# Designing a nanobody against a PqqA binding protein

An aspartate projects from a helix of this alphaproteobacterial PqqA binding protein, a negative charge flanked by valine, isoleucine and phenylalanine. The binder is a 118-residue nanobody (VHH), numbered sequentially rather than by an antibody scheme.

Target sequence: MITAQSQPALSRGVKLRFDQAREAWVLLAPERMFALDQPSTEILKLVDGERTVEAISDDLAARFNAPRDVILADVVTFLEDLRQKGAVRS

Starting nanobody: QVQLVETGGGLVQPGGSLKLSCAASGSISSIYQQGWYRQAPGKQRELVATMLASGYTYSEDSVKGRFTISRDNAKNTVYLQMNSLKPEDTAVYYCNARKSRLSEDQYWGQGTQVTVSS

Co-folded model of the target and the binder:
């Protein structure tokens, strides 16, 4: 389960890239693809296996118009969903 | 099964302001995100600003400080306040809604024309 102290990473073989045909960022996994909105993209750009979820949320709070606690809850929820789908490890 | 209706477009001089509205109806209890895209003639559609249900907002760099997205929860309506308009802001503006971050169904309005001309 993803927590504020988790250090999430993309699962092996999972890549973040821009898909020009869709005009959207995508998360490419070996057997599936996830099209992303821009906030999700910015979260995933910070997922590196070293930053904690808390550190990711601190970085995003400096750039997005939302309270830090709101961002933290959103990041936890999003990354836990991706972990359950096999795209994120922690 | 979400219907989106945009209003507020029009012709405005450079430096002027417009406020766009996007009213959502239908199966709206599960809307995760509403926002605005625009498409100028001969160009690809681009994100302008978006708001998640959590209150999180994002705007493209070219419109930061000039455009503000806001929401009236009671009316399920998002607004785009556009100030200091430039000719390069001329485009059809589309409202978008998503029920999921991960590329499930998206819903689009029919668009409203914004023209900034001297």
């Amino acid at each position: 389960m993803i927590t504020a102290q988790s250090q999430p990473a993309l699962s092996r073989g999972v890549k973040l890239r821009f898909d020009q045909a869709r005009e959207a960022w995508v998360l490419l996994a070996p057997e599936r693809m996830f099209a992303l909105d821009q906030p999700s993209t910015e979260i995933l750009k910070l997922v590196d296996g070293e930053r904690t979820v808390e550190a990711i949320s601190d970085d995003l709070a400096a750039r997005f118009n939302a309270p830090r606690d709101v961002i933290l809850a959103d990041v936890v929820t999003f990354l836990e969903d991706l972990r359950q789908k096999g795209a994120v490890r922690s | 099964q979400v219907q989106l209706v945009e209003t507020g477009g029009g012709l405005v001089q450079p430096g002027g302001s417009l406020k766009l509205s996007c009213a959502a109806s239908g199966s709206i209890s599960s809307i995760y995100q509403q926002g605005w895209y625009r498409q100028a003639p001969g160009k690809q559609r681009e994100l302008v600003a978006t708001m998640l249900a959590s209150g999180y907002t994002y705007s493209e760099d070219s419109v930061k400080g000039r455009f503000t997205i806001s929401r009236d929860n009671a009316k399920n309506t998002v607004y785009l306040q556009m100030n200091s308009l430039k000719p390069e802001d001329t485009a059809v503006y589309y409202c978008n809604a998503r029920k999921s971050r991960l590329s499930e169904d998206q819903y689009w309005g029919q668009g409203t024309q914004v023209t900034v001309s001297s």

That aspartate is the target's Asp74, and the site also includes Phe34 on a strand and Asp37 and Phe64 in loops. Each candidate makes one change to the working design, meaning the best so far, and is compared with it. All structures and outcomes here come from computer prediction, not laboratory measurement.

## 1. Tyr56 to His

Predicted binding moves downward with Tyr56 to His. In CDR2, the tyrosine lies against the target's Pro39, Phe64, Ala66, Ile71 and Asp74, a mostly nonpolar patch. A smaller, more polar ring may suit it poorly, though the complex cannot be modelled reliably enough to check. Tyr56 stays.

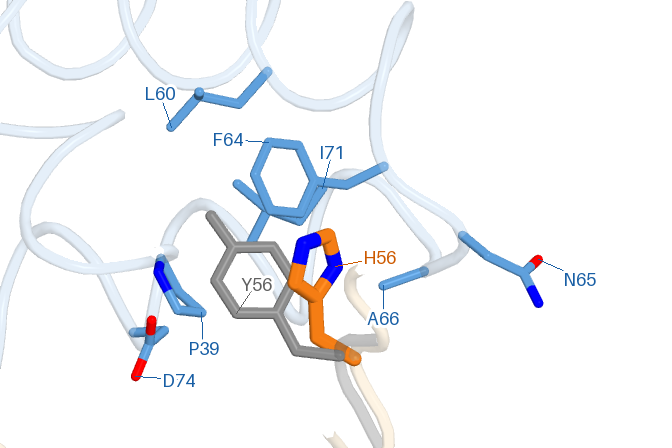
Tyr56 to His, overlaid on the earlier pose near Phe64 and Ile71, with the old side chain gray, the new one orange and target residues blue. In every panel, a dashed line is a polar contact in that particular model; only those that persist from model to model count as bonds in the text.

## 2. Leu102 to Val

With Leu102 to Val introduced, computed affinity falls. This CDR3 leucine rests on the target's Phe34, and the shorter valine may not reach the ring as well. The candidate's placement is uncertain, so that remains a guess. Leu102 is kept.

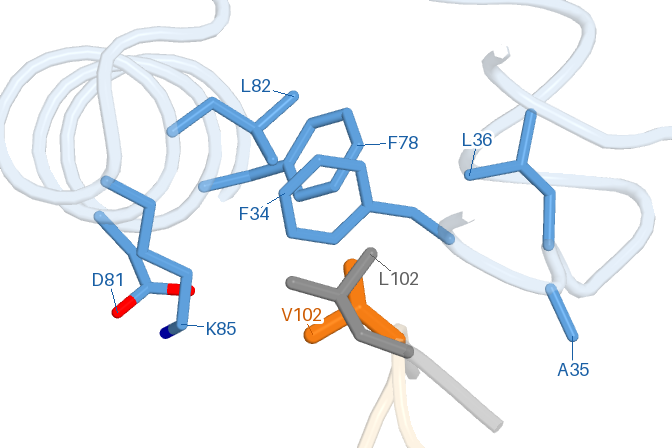
Leu102 to Val, with the target's Phe34, Phe78 and Leu82.

## 3. Tyr56 to Met

Following Tyr56 to Met, the complex shows greatly improved predicted binding. Methionine keeps the contacts with the target's Phe64, Ala66, Ile71 and Asp74 while giving up Pro39. Since it adds no partners, the gain may come from fit: a flexible, nonpolar chain can settle into this patch in ways that neither ring can. Met56 enters the working design.

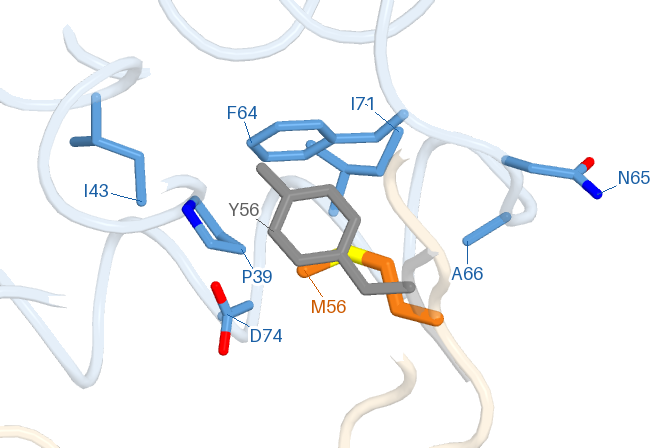
Tyr56 to Met, among the target's Phe64, Ala66, Ile71 and Asp74.

## 4. Leu52 to Ile

Changing Leu52 to Ile lowers the expected affinity. This CDR2 leucine now only grazes the target's Pro39 and Asp74, and isoleucine retains just the brush with Asp74. Elsewhere, the binder's Tyr32 gains a hydrogen bond to Asp74 and its Gln44 meets the target's Glu23, so the contacts do not readily explain the decline. The change is dropped.

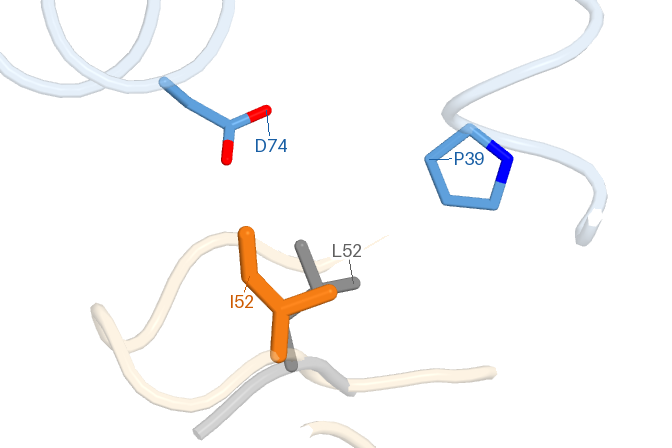
Leu52 to Ile, near the target's Pro39 and Asp74.

## 5. Gln33 to Leu

Per the model, Gln33 to Leu moves binding neither up nor down to any clear degree. In CDR1, glutamine lies against the target's Asp37 and hydrogen bonds to it, whereas leucine keeps only the packing. The binder's Tyr32 picks up a bond and packing with Asp37, and its Leu52 settles against the target's Pro39, which may offset the loss. Gln33 remains.

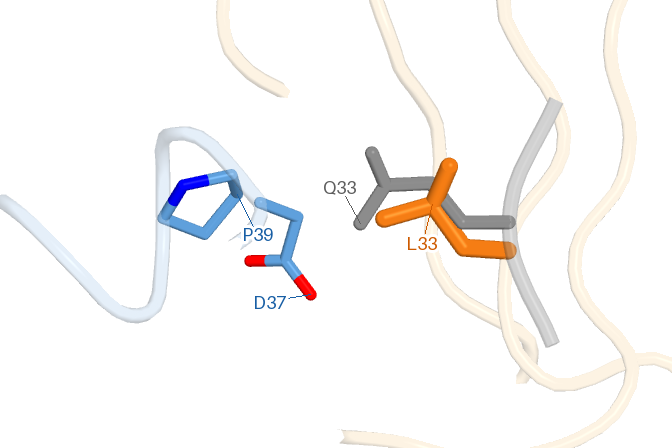
Gln33 to Leu, beside the target's Asp37 and Pro39.

## 6. Arg98 to Tyr

With Arg98 to Tyr, predicted affinity holds roughly steady. Either side chain at this CDR3 position leans on the target's Asp37. The binder's Tyr32 gains a hydrogen bond to Asp37, while its Leu102 loses touch with the target's Lys85. A positive charge appears dispensable here, even beside an acid. The working design keeps Arg98.

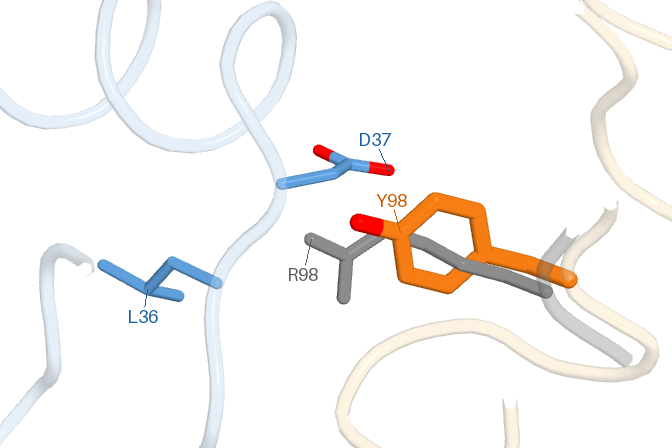
Arg98 to Tyr, next to the target's Leu36 and Asp37.

## 7. Arg101 to Leu

After Arg101 to Leu, modelled binding is severely impaired. This CDR3 arginine forms a salt bridge with the target's Asp74, hydrogen bonds to Ser40 and lies against Phe78. Leucine can offer nonpolar contact but neither polar interaction, a likely reason for the loss, although no dependable pose emerges. Arg101 stays.

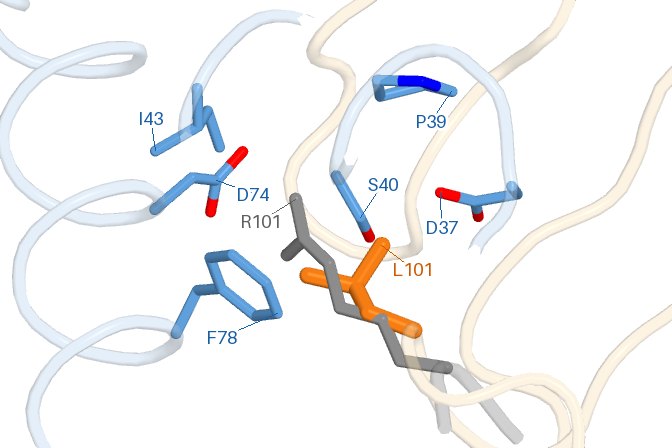
Arg101 to Leu, with the target's Ser40, Asp74 and Phe78.

## 8. Leu52 to Gln

When Leu52 becomes Gln, predicted affinity rises. Like leucine, glutamine only skims the target's Pro39 and Asp74. The new contacts lie elsewhere: the binder's Tyr32 hydrogen bonds to the target's Asp37, and its Gln44 meets Glu23.

Both have appeared in candidates that did not improve, so they explain little alone. A polar amide may simply be more comfortable near Asp74 than leucine or isoleucine. Gln52 is carried forward.

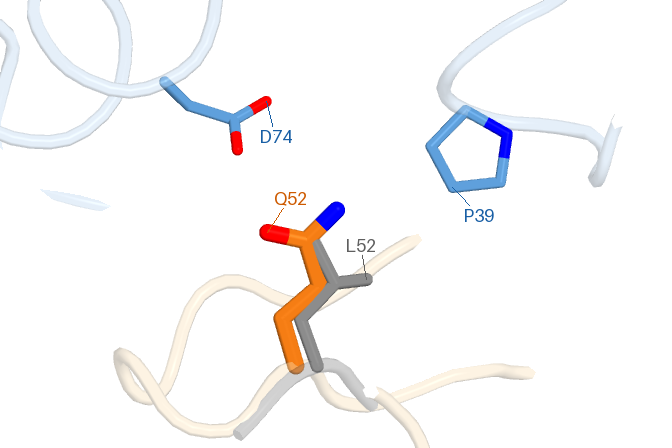
Leu52 to Gln, near the target's Pro39 and Asp74.

## 9. Tyr32 to Asn

Computed binding moves sharply downward with Tyr32 to Asn. The CDR1 tyrosine hydrogen bonds to the target's Asp37, while asparagine, probably too short, hardly reaches it. The binder's Gln44 also loses its bond and packing with the target's Glu23, and its Tyr58 leaves Pro39, suggesting a wider shift. Tyr32 is retained.

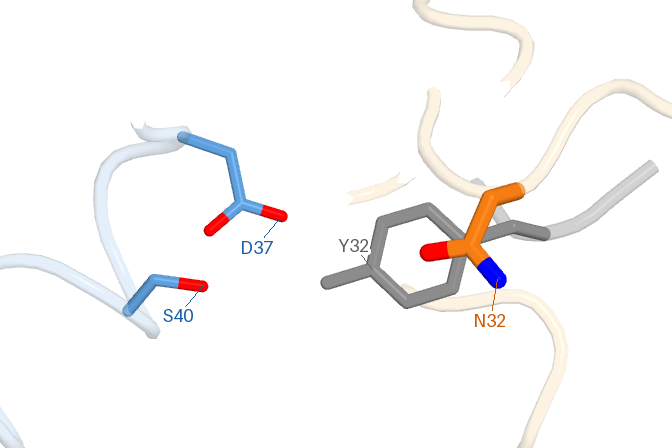
Tyr32 to Asn, with the target's Asp37 and Ser40.

## 10. Ser103 to Tyr

With Ser103 to Tyr introduced, expected affinity falls steeply. The CDR3 serine makes only glancing contact with the target's Ala35. Tyrosine reaches the target's Arg32 and hydrogen bonds to it, but the binder's Tyr32 loses its bond to Asp37. Accommodating the bulky ring may cost more than the new bond returns. Ser103 stays.

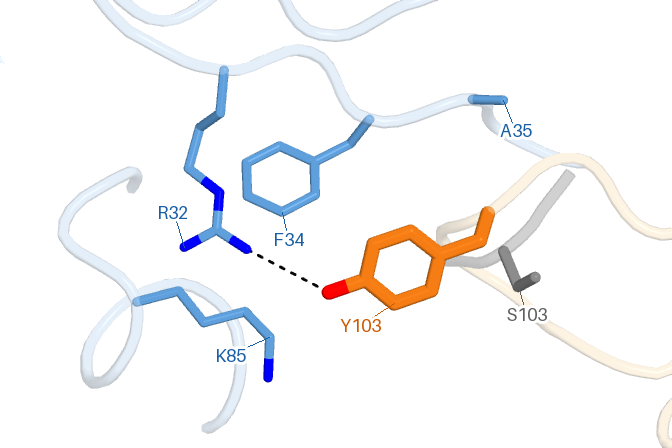
Ser103 to Tyr, near the target's Arg32, Phe34 and Ala35.

## 11. Arg101 to Phe

Following Arg101 to Phe, the complex shows much weaker predicted binding, and its arrangement is uncertain. A ring could in principle stack with the target's Phe78, but it cannot replace arginine's salt bridge to Asp74 or hydrogen bond to Ser40. As with leucine, nonpolar bulk seems insufficient. The change is discarded.

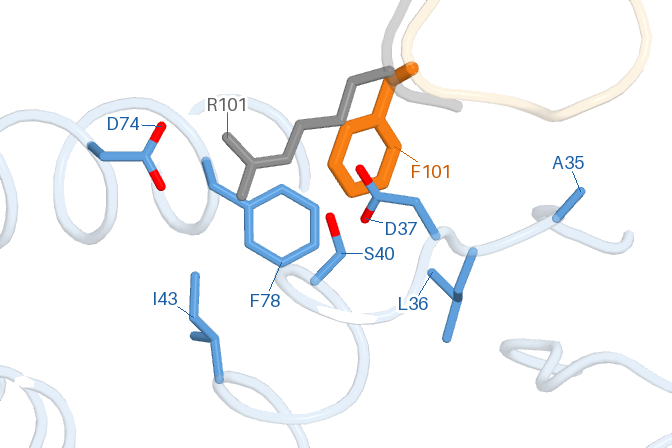
Arg101 to Phe, overlaid on the earlier pose beside the target's Ser40, Asp74 and Phe78.

## 12. Thr57 to Ile

Changing Thr57 to Ile reduces modelled affinity. This CDR2 position shares a backbone hydrogen bond with the target's Asn65, which isoleucine preserves while adding side-chain contact. Farther off, the binder's Gln44 loses its hydrogen bond to the target's Glu23. Extra nonpolar surface may earn little against a polar asparagine, but the cause of the drop is unclear. Thr57 remains.

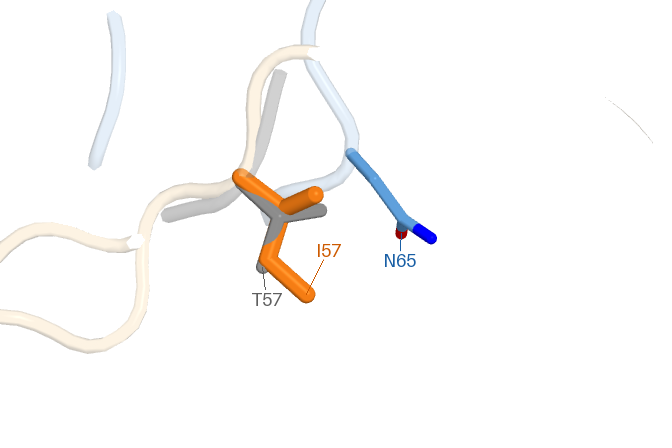
Thr57 to Ile, beside the target's Asn65.

## 13. Tyr58 to Val

Per the model, binding moves downward after Tyr58 to Val. The CDR2 tyrosine spans the target's Gln38, Pro39, Glu42 and Phe64. Valine keeps the nonpolar partners, Pro39 and Phe64, but loses Gln38 and Glu42, so the ring's breadth probably matters. Tyr58 is kept.

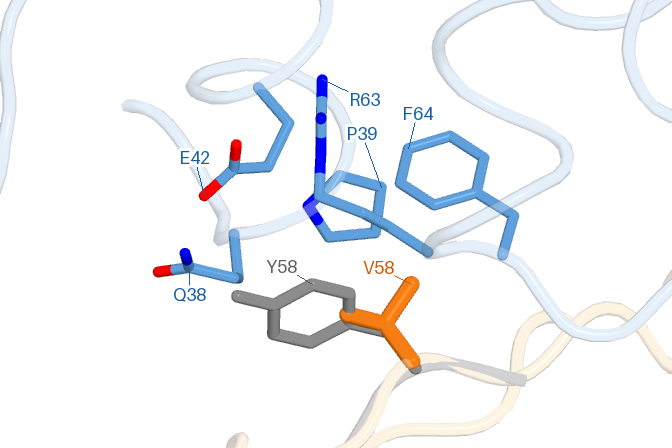
Tyr58 to Val, with the target's Gln38, Pro39, Glu42 and Phe64.

## 14. Arg101 to Leu

With Arg101 to Leu introduced again, now alongside Gln52, predicted affinity falls heavily. The model once more cannot place the binder with assurance. Gln52 apparently does not make up for losing arginine's links to the target's Asp74 and Ser40. Arg101 stays.

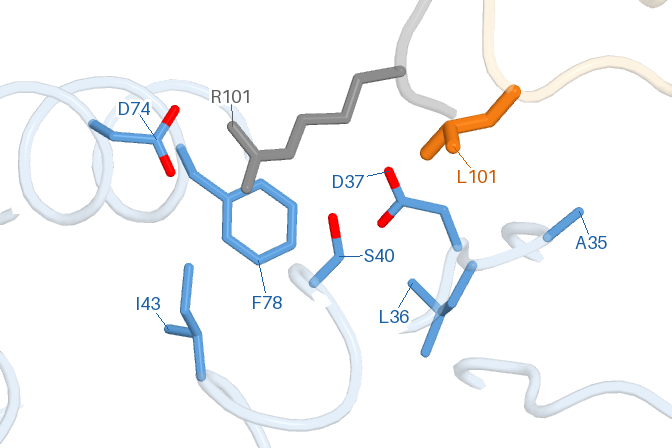
Arg101 to Leu, overlaid on the earlier pose near the target's Ser40, Asp74 and Phe78.

## 15. Leu102 to Ile

After Leu102 to Ile, computed binding is strongly impaired. In this working design, leucine touches the target's Phe34, Phe78 and Lys85, and isoleucine loses Phe78. The binder's Tyr32 also gives up its bond to Asp37, and its Tyr58 parts from Pro39. Isoleucine and valine both branch next to the backbone, a shape that seems to fit here less well than leucine's. Leu102 is retained.

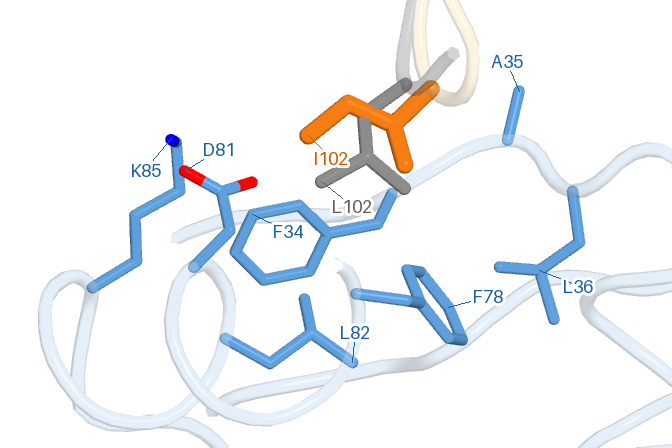
Leu102 to Ile, among the target's Phe34, Phe78 and Lys85.

## 16. Arg98 to Lys

When Arg98 becomes Lys, expected affinity drops sharply. Lysine keeps the charge but has only faint contact with the target's Asp37, and the binder's Tyr32 loses its bond to that residue. Since tyrosine was tolerated earlier, the position may need a broad, flat group more than a positive one. Arg98 remains.

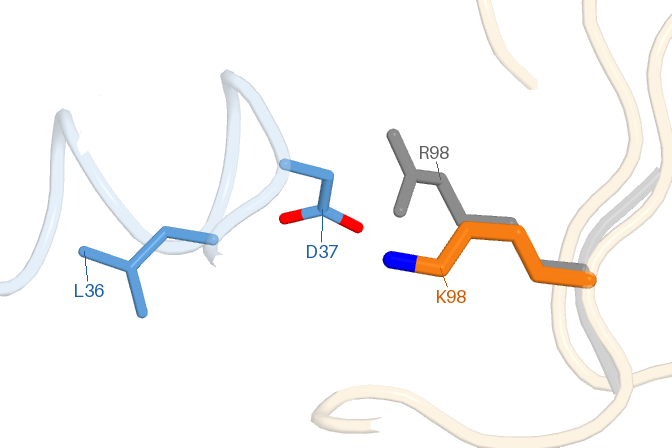
Arg98 to Lys, next to the target's Leu36 and Asp37.

## 17. Ser54 to Asn

Predicted binding moves upward with Ser54 to Asn. The CDR2 serine just brushes the target's Val70, whereas asparagine sits against it and hydrogen bonds to Asp74. The binder's Gln52 now bonds to Asp74 too, and its Glu104 meets the target's Met33. The longer amide plausibly helps surround the acid with hydrogen bond donors. Asn54 joins the working design.

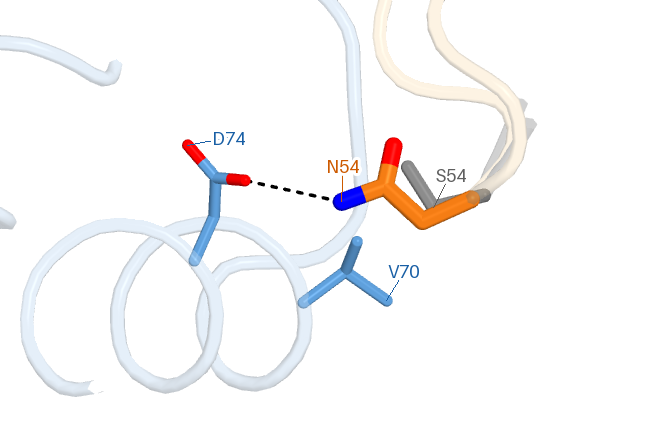
Ser54 to Asn, with the target's Val70 and Asp74.

## 18. Ser100 to Glu

With Ser100 to Glu introduced, modelled affinity rises. Neither residue at this CDR3 position makes lasting contact with the target, so the contacts do not account for the gain. An effect on loop shape or overall charge is possible. Glu100 is carried forward.

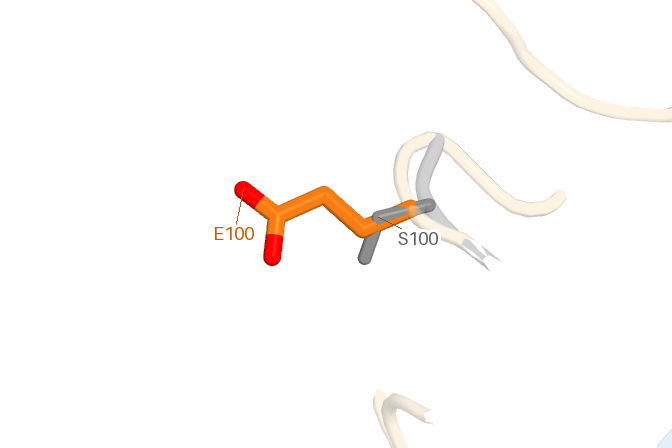
Ser100 to Glu, with no target residue close enough to draw.

## The final design

The best design combines Tyr56 to Met, Leu52 to Gln, Ser54 to Asn and Ser100 to Glu. It is predicted to bind far better than the starting nanobody, with a confidently modelled interface.

Final nanobody: QVQLVETGGGLVQPGGSLKLSCAASGSISSIYQQGWYRQAPGKQRELVATMQANGMTYSEDSVKGRFTISRDNAKNTVYLQMNSLKPEDTAVYYCNARKERLSEDQYWGQGTQVTVSS

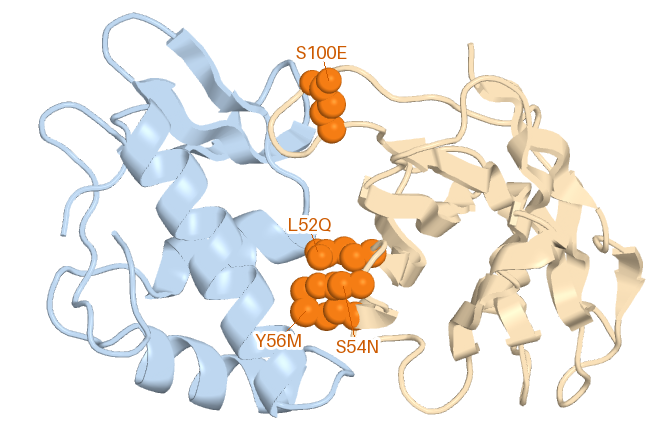
The final complex, with the target pale blue, the binder pale orange and the changed side chains as orange spheres.

## What this target wants

The predictions favor polar partners for the target's Asp74: a salt bridge from the binder's Arg101 and hydrogen bonds from the amides Gln52 and Asn54. Around the target's Asp37, they favor the reach of Tyr32 and a flat side chain, arginine or tyrosine, at binder position 98. Binder position 33 accepts glutamine or leucine.

On the nonpolar surfaces, shape appears to count. The model prefers flexible Met56 against the target's Phe64, Ala66 and Ile71, broad Tyr58 across Gln38, Pro39 and Glu42, and Leu102 against Phe34, Phe78 and Leu82. It also prefers Glu100, for no evident structural reason.

Backbone hydrogen bonds from the binder's Thr57 to Asn65 and Leu102 to Ala35 support the final interface, as do its Glu104 salt bridge to Arg22 and its framework Gln44 bond to Glu23.

In the binder, the predictions argue against nonpolar replacements for Arg101, shorter side chains at 32 and 58, histidine at 56, lysine at 98 and a bulky ring at 103. They also disfavor isoleucine at 52, 57 and 102, and valine at 102. Neither a conservative swap nor an added contact guarantees better predicted binding.